# Side-chain swaps in a minibinder for a Streptomyces Tox-PL domain-containing protein

The target was a Tox-PL domain-containing protein from Streptomyces.

Target sequence: MAKLPTWGGGHTTGSGVGPDGVRHDLTSGRHGGQDTDLISWVNDTLKKRGITSSNSGRAVDVEQKFAAIMDRDGLAHADLYINFPTGPCTVKLGCNQVLPALLGPNRSLTVHWPNGRHTCHGVG

Starting binder sequence: MKETTWNVTVEFRGKTYKFKLIEIVDGKIATDYAYAYDENGNLIKKYPPQRYELEYESSEEVMKDAARLYLYQ

Modelled complex:
Amino acid sequence: MAKLPTWGGGHTTGSGVGPDGVRHDLTSGRHGGQDTDLISWVNDTLKKRGITSSNSGRAVDVEQKFAAIMDRDGLAHADLYINFPTGPCTVKLGCNQVLPALLGPNRSLTVHWPNGRHTCHGVG
Amino acid sequence: MKETTWNVTVEFRGKTYKFKLIEIVDGKIATDYAYAYDENGNLIKKYPPQRYELEYESSEEVMKDAARLYLYQ
């Protein structure tokens, strides 16, 4: 996988790739365009699945946006590389907790970061 | 070290669940314990402890969302 920039204290950057080899580059935060649809999908999906009643502040994270891409493109398995040094967000209702619900059944996402990796299996 | 307990009621997929959520904070690290009960008070499930970095004080709204997420899994 192409190298990501060293994390500089701001946005997390990421690069996700599925079985077709197509690369999806992402940055955390709100950046307009496609980003708006990805963030909406995350928030709408959590509400539809009965988890949240209002929008999540974490729908802007690279991992959650990439789950939206996996759904859009029908990717059953994928690898996401992020440059954040400690990996997926560990705060309450962060990426480690919500990714299984976002991915849904029969999907998995392996997240790689400088100091480790973790495969998240969807549930549903 | 601070311990807080929430007793919340949530609706999930048309059913009512009661949760006891216990959060133990030590510095910036929180450990959550969760117990789900049906509407009659019978224990449905004791969830594995969850450990996370505390960004903000937990609120009842956040704990209700967490409870529903436990049920989804």

All structures, and all judgments of whether binding rose, fell or held steady, were computed rather than measured.

## Design 1: Glu53Thr + Ala66Val

With Glu53Thr + Ala66Val, the binder was predicted to hold the target far more firmly. On the binder's fifth strand, Thr53 kept the backbone-to-backbone hydrogen bond with target Thr90 and added another bond to that residue. On the binder's helix, Ala66 had only grazed target Leu93, whereas the larger Val66 nestled against both Lys92 and Leu93. Binder Ser58 also gained a hydrogen bond to target Lys92. Either swap could have driven the gain, and together they became the parent sequence.

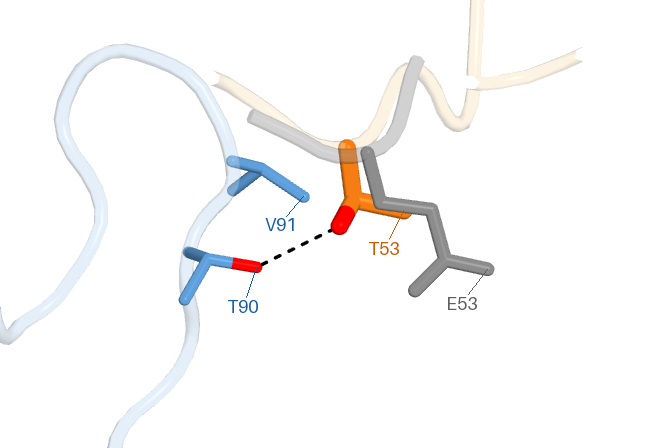
Glu53Thr beside target Thr90 and Val91, with the old side chain in gray, the new one in orange and the target's residues in blue. Throughout, dashed lines are the polar contacts of just the one model drawn; a bond that most other predictions lack is treated as absent in the text.

## Design 2: Leu21Gln + Leu69His + Tyr72Ile

With Leu21Gln + Leu69His + Tyr72Ile installed, the binder was expected to prove superior. Binder position 21, on the second strand, made no lasting target contact either way. On the helix, His69 kept leucine's contacts with target Ile51 and Gln97 and also reached Val98. Ile72 gave up target Arg49 but stayed against Ile51, Ala101, Val123 and Gly124, a largely nonpolar patch.

Elsewhere, binder Arg13 gained a hydrogen bond to the backbone of target Gly124. Binder Val62 and Val66 picked up target Leu93 and Gln97, respectively, while binder Tyr52 left target Val91. A closer helix fit may have helped, though no swap was isolated. All three entered the parent sequence.

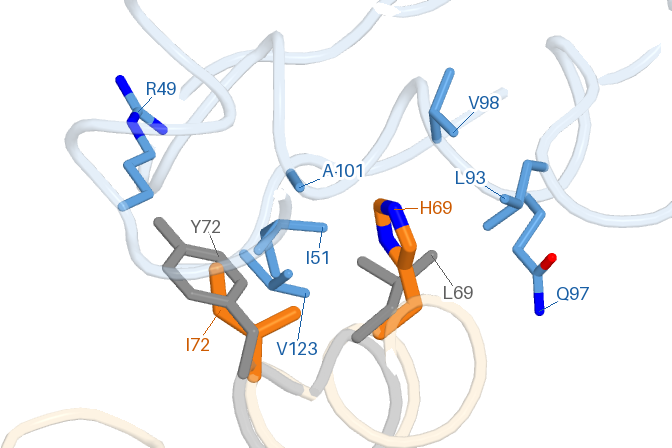
Tyr72Ile and Leu69His among target Arg49, Ile51, Leu93, Gln97, Val98, Ala101 and Val123.

## Design 3: Arg13Asp

When Arg13Asp was applied, predicted binding weakened sharply. From a binder loop, Arg13 had hydrogen-bonded to the backbone of Gly124, the last residue of the target chain, but the variant could not be placed reliably on the target. Aspartate is short, negative and unable to donate such a bond, which probably mattered. The parent sequence kept Arg13.

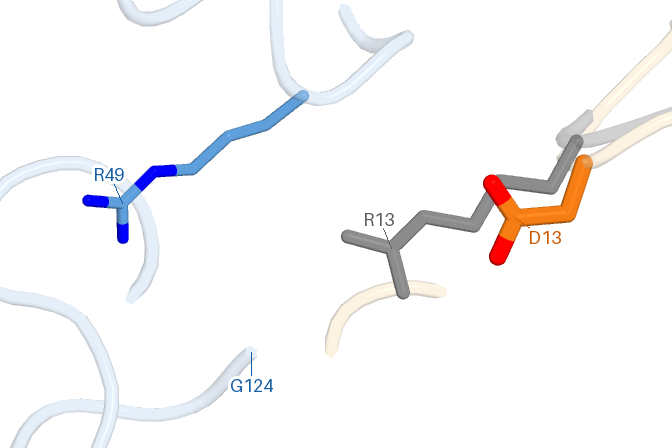
Arg13Asp laid onto the parent's pose, near target Arg49 and Gly124.

## Design 4: Arg13Lys + His69Leu + Ile72Tyr

Against the target, Arg13Lys + His69Leu + Ile72Tyr made for a much worse binder in the prediction. Lys13 preserved the positive charge but held no lasting contact, so the bond to target Gly124 disappeared. The other swaps restored the starting helix residues: Leu69 lost target Val98, and Tyr72 regained target Arg49. Binder Val66 also lost target Gln97. Charge alone may not suffice at position 13, but the helix reversions could also explain the drop. None was carried forward.

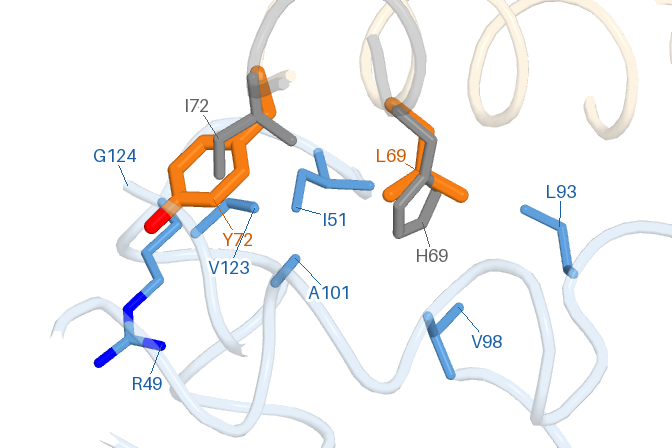
Ile72Tyr and His69Leu among target Arg49, Ile51, Leu93, Val98, Ala101, Val123 and Gly124.

## Design 5: Asp65Gln

With Asp65Gln, the modelled binder held the target more firmly. On the helix, Asp65 had hydrogen-bonded to target Thr52 and rested against both Thr52 and Leu93. Gln65 retained only Leu93, so the contacts did not explain the gain. One possibility is that a neutral amide costs less to shield from water beside a leucine than a charged carboxylate does. Gln65 joined the parent sequence.

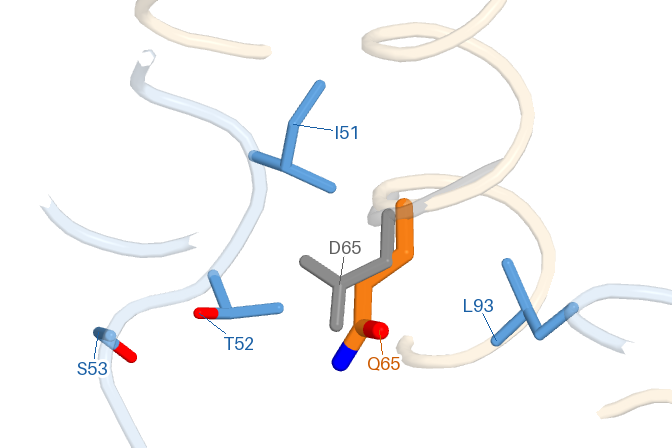
Asp65Gln near target Ile51, Thr52, Ser53 and Leu93.

## Design 6: Arg68Lys

With Arg68Lys installed, the binder was computed to be roughly equivalent. Arg68, on the helix, had lain against target Ile51 and hydrogen-bonded to its backbone. Lys68 kept the packing without the bond, suggesting that the bond was dispensable so long as a long, flexible, positive side chain remained. The parent sequence stayed as it was.

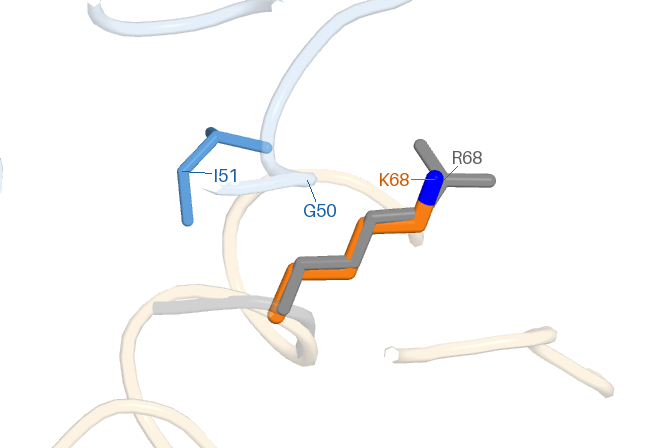
Arg68Lys beside target Gly50 and Ile51.

## Design 7: Phe12Met

When Phe12Met was applied, the target's hold on the binder was expected to weaken. On the binder's first strand, Phe12 had rested on target Gly50, whereas Met12 only brushed Arg49, Gly50 and Ile51. Binder Tyr56 also lost its hydrogen bond to the backbone of target Lys92, and binder Ile72 lost target Gly124. Glycine leaves its backbone exposed, and a flat ring probably covered it better than a flexible chain could. Phe12 was retained.

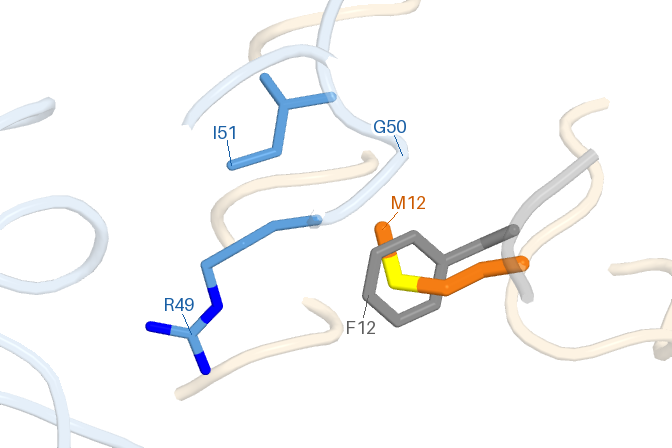
Phe12Met near target Arg49, Gly50 and Ile51.

## Design 8: Glu23Asp + Ser58Tyr

Against the target, Glu23Asp + Ser58Tyr made for a worse predicted binder. Both binder positions faced target Lys92. On the second strand, the shorter Asp23 preserved glutamate's salt bridge. In a loop, Tyr58 leaned against the lysine instead of hydrogen-bonding to it as serine had, and binder Val62 lost its contact there. The bulky ring may have disturbed the arrangement around Lys92, though the shortened acid could have contributed. Neither swap was kept.

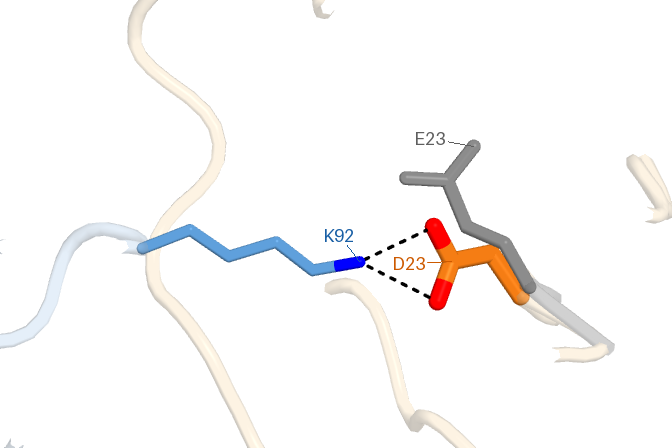
Glu23Asp beside target Lys92.

## Design 9: Arg68Tyr

With Arg68Tyr, the binder was predicted to hold the target far less firmly. Arginine's packing and backbone bond at target Ile51 gave way to a model with no dependable binding arrangement. Since lysine had been tolerated without that bond, the likelier problem was the lost charge or the broad, rigid ring. The parent sequence kept Arg68.

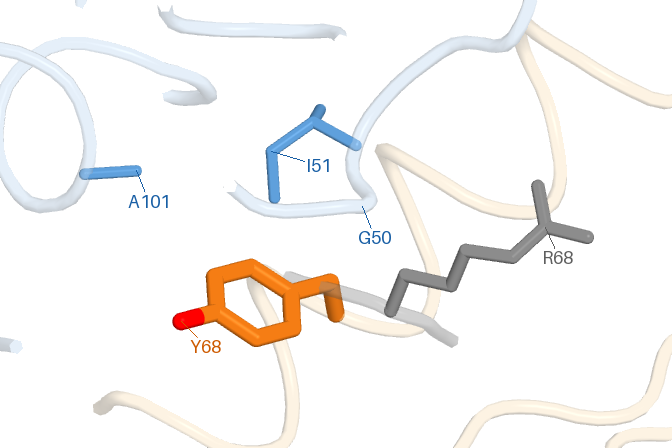
Arg68Tyr near target Gly50, Ile51 and Ala101.

## Design 10: Arg13Leu

With Arg13Leu installed, the modelled binder proved greatly inferior. In the current parent sequence, Arg13 hydrogen-bonded to the backbones of both target Arg49 and Gly124. Leucine's side chain can form no such bonds, and the complex became too uncertain to interpret. Because a neutral replacement fared badly too, aspartate's negative charge was probably not the whole explanation in design 3. The swap was dropped.

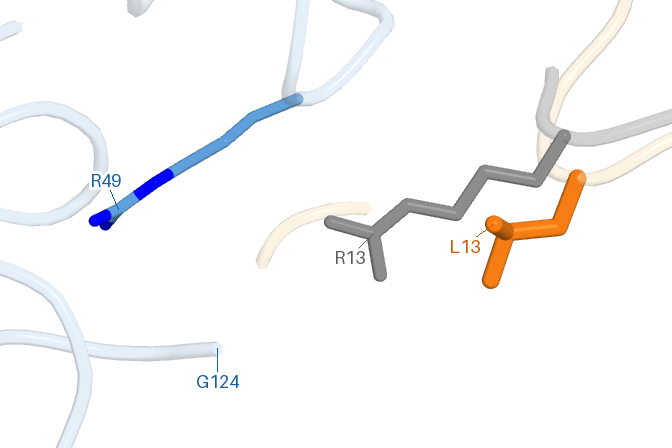
Arg13Leu laid onto the parent's pose, near target Arg49 and Gly124.

## Design 11: Arg68Leu

When Arg68Leu was applied, computed binding weakened greatly. Leucine might seem a natural partner for target Ile51, which Arg68 had touched and hydrogen-bonded, yet no trustworthy placement emerged. Leucine has no ring, so tyrosine's bulk was unlikely to be the only issue at this position. Reach or positive charge seemed to matter, and Arg68 stayed.

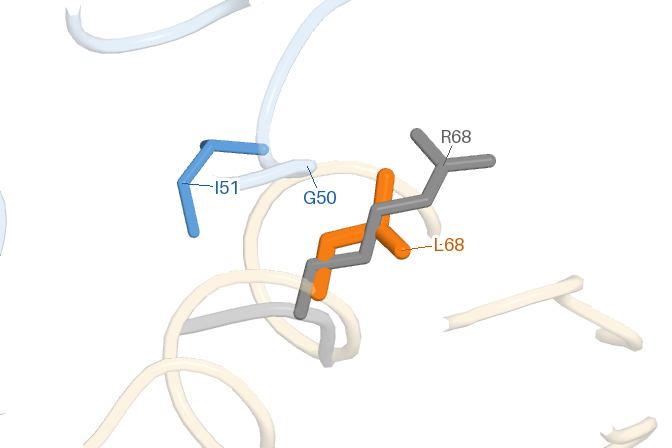
Arg68Leu laid onto the parent's pose, beside target Gly50 and Ile51.

## Design 12: Arg13Ile + Val62Ile + Gln73Leu

Against the target, Arg13Ile + Val62Ile + Gln73Leu was expected to make a much worse binder. In the parent sequence, Arg13 had bonded to target Arg49 and Gly124, helical Val62 had sat against target Lys92 and Leu93, and terminal Gln73 had skimmed target Pro100 and Val123. The variant's position could not be established. Earlier results made the loss of Arg13 the leading suspect, without clearing the other swaps. None was adopted.

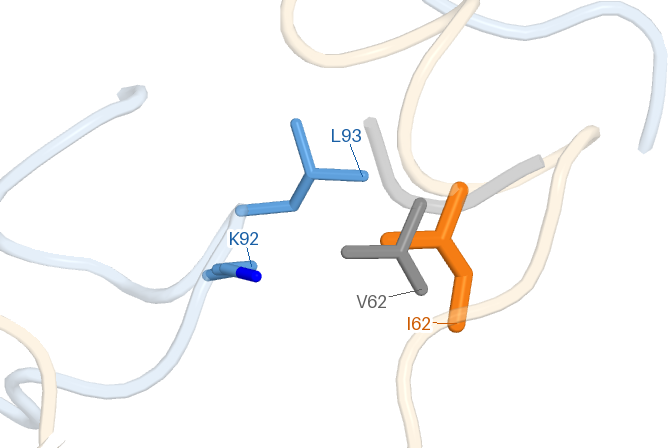
Val62Ile beside target Lys92 and Leu93.

## Design 13: Thr53Ile + Glu55Leu + Arg68Leu

With Thr53Ile + Glu55Leu + Arg68Leu, the binder's predicted hold on the target was far looser. The swaps put hydrocarbon side chains where Thr53 had hydrogen-bonded to target Thr90, loop residue Glu55 had touched target Val91, and Arg68 had engaged target Ile51. No reliable complex resulted. Arg68Leu alone had caused a similar collapse, so little could be learned about its companions. The parent sequence was unchanged.

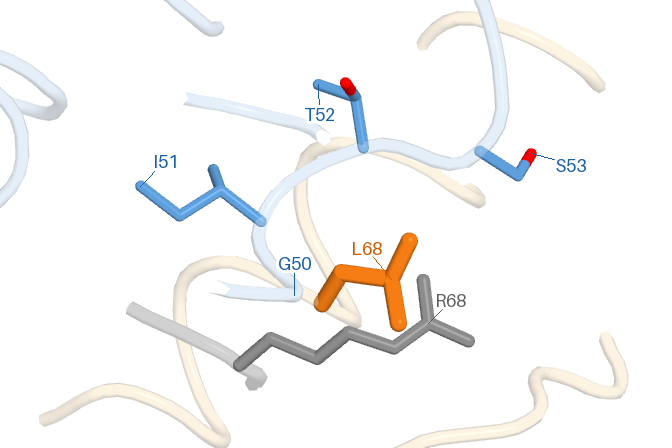
Arg68Leu near target Gly50, Ile51, Thr52 and Ser53.

## Design 14: Asp32Pro

With Asp32Pro installed, the binder was expected to prove far inferior. Asp32, on the binder's third strand, had formed a salt bridge with target Lys92, and the variant had no convincing bound position. Proline removes both the charge and the backbone NH used in strand pairing, so the damage could have involved the interface, the fold or both. Asp32 was retained.

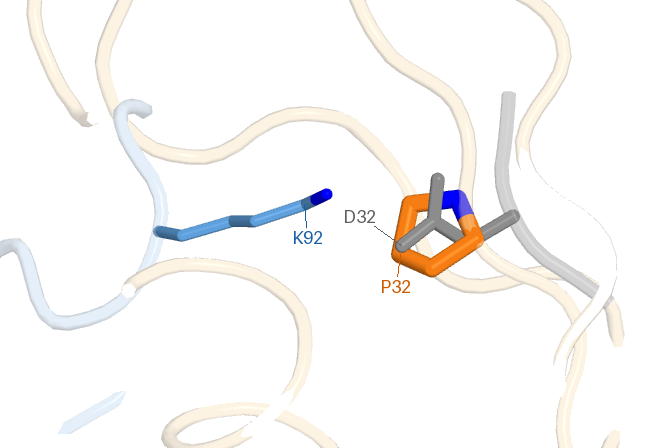
Asp32Pro laid onto the parent's pose, beside target Lys92.

## Design 15: Arg13Leu + Tyr52His

When Arg13Leu + Tyr52His was applied, modelled binding fell steeply. On the binder's fifth strand, Tyr52 had lain against target Lys92 and Gln97 and hydrogen-bonded to the latter. The smaller histidine might not reach as far, but the variant's placement was too doubtful to tell. Arg13Leu, which removed the bonds to target Arg49 and Gly124, had already done comparable harm alone. Both swaps were discarded.

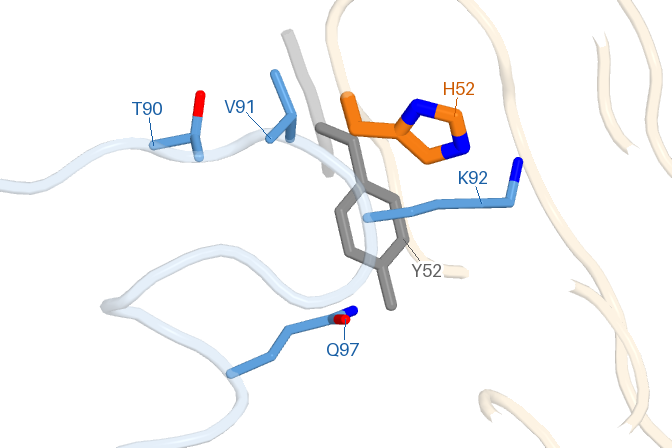
Tyr52His near target Thr90, Val91, Lys92 and Gln97.

## Design 16: Arg68Ile

Against the target, Arg68Ile made for a much worse computed binder. No credible complex replaced the one in which Arg68 had engaged target Ile51. Isoleucine's branching near the backbone is less suited to a helix, but that would not explain the leucine and tyrosine results. The simpler inference was again a need for a long, positive side chain. The parent sequence kept its arginine.

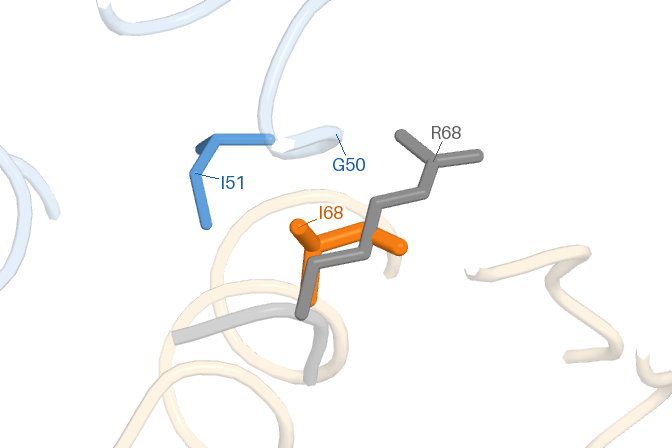
Arg68Ile laid onto the parent's pose, beside target Gly50 and Ile51.

## Design 17: Thr53Leu + Val62Ile

With Thr53Leu + Val62Ile, the binder was predicted to hold the target about as firmly as before. Leu53 lost threonine's extra hydrogen bond to target Thr90 but preserved the backbone pairing, and Ile62 matched valine's contacts with target Lys92 and Leu93. Unless the swaps offset each other, both positions had some latitude, which also made Val62Ile an unlikely culprit in design 12. The parent sequence was not replaced.

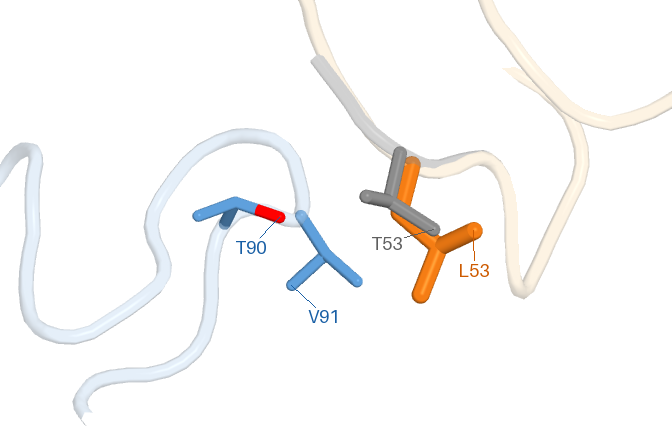
Thr53Leu beside target Thr90 and Val91.

## Design 18: Phe12Asp + Gln65Ile

With Phe12Asp + Gln65Ile installed, the binder proved markedly inferior in the prediction. Phe12 had covered target Gly50 and Gln65 had touched target Leu93, but the variant could not be positioned with any certainty. As even methionine had been a poorer fit at position 12, a small acid was a plausible cause, although Ile65 was never tested alone. Neither swap was carried forward.

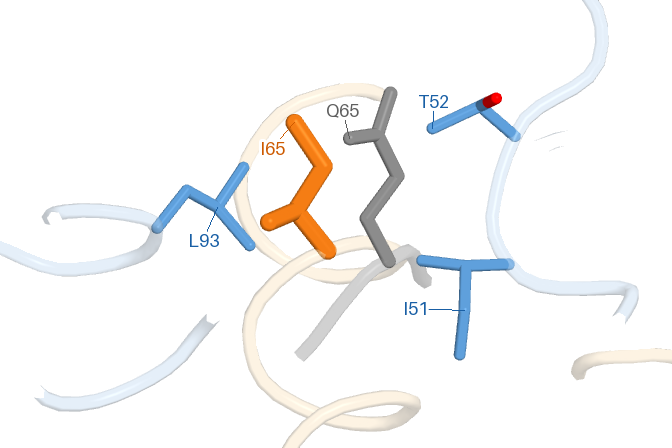
Gln65Ile laid onto the parent's pose, near target Ile51, Thr52 and Leu93.

## The resulting binder

The best sequence overall was design 5, carrying Leu21Gln + Glu53Thr + Asp65Gln + Ala66Val + Leu69His + Tyr72Ile. It was predicted to bind far better than the starting binder, with a confidently modelled interface.

Final binder sequence: MKETTWNVTVEFRGKTYKFKQIEIVDGKIATDYAYAYDENGNLIKKYPPQRYTLEYESSEEVMKQVARHYLIQ

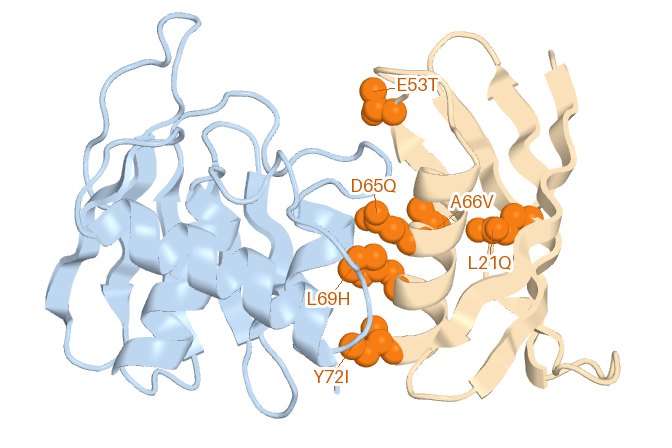
The whole final complex, with the target in pale blue, the binder in pale orange and the side chains that differ from the start as orange spheres.

## What the predictions favored for this target

Around target Lys92, the predictions favored a mix of charge pairing and packing. Binder Glu23 and Asp32 supplied salt bridges, Ser58 and Tyr56 supplied hydrogen bonds, and Tyr52, Val62, Met63 and Val66 pressed against the lysine. Nearby, binder position 53 paired its backbone with target Thr90 whether it held glutamate, threonine or leucine.

Along the binder's helix, neutral glutamine was preferred to aspartate at position 65, beside target Leu93. Val66, His69 and Ile72 lined the largely nonpolar surface from target Leu93 through Ile51 to Val123, although each arrived alongside other swaps.

At the target's Arg49 to Ile51 stretch and its Gly124 end, the predictions favored an aromatic ring at binder position 12, arginine at 13, and arginine or lysine at 68. The clearest things to avoid were aspartate or leucine at 13, uncharged hydrophobic residues at 68 and proline at 32, with a smaller penalty for methionine at 12.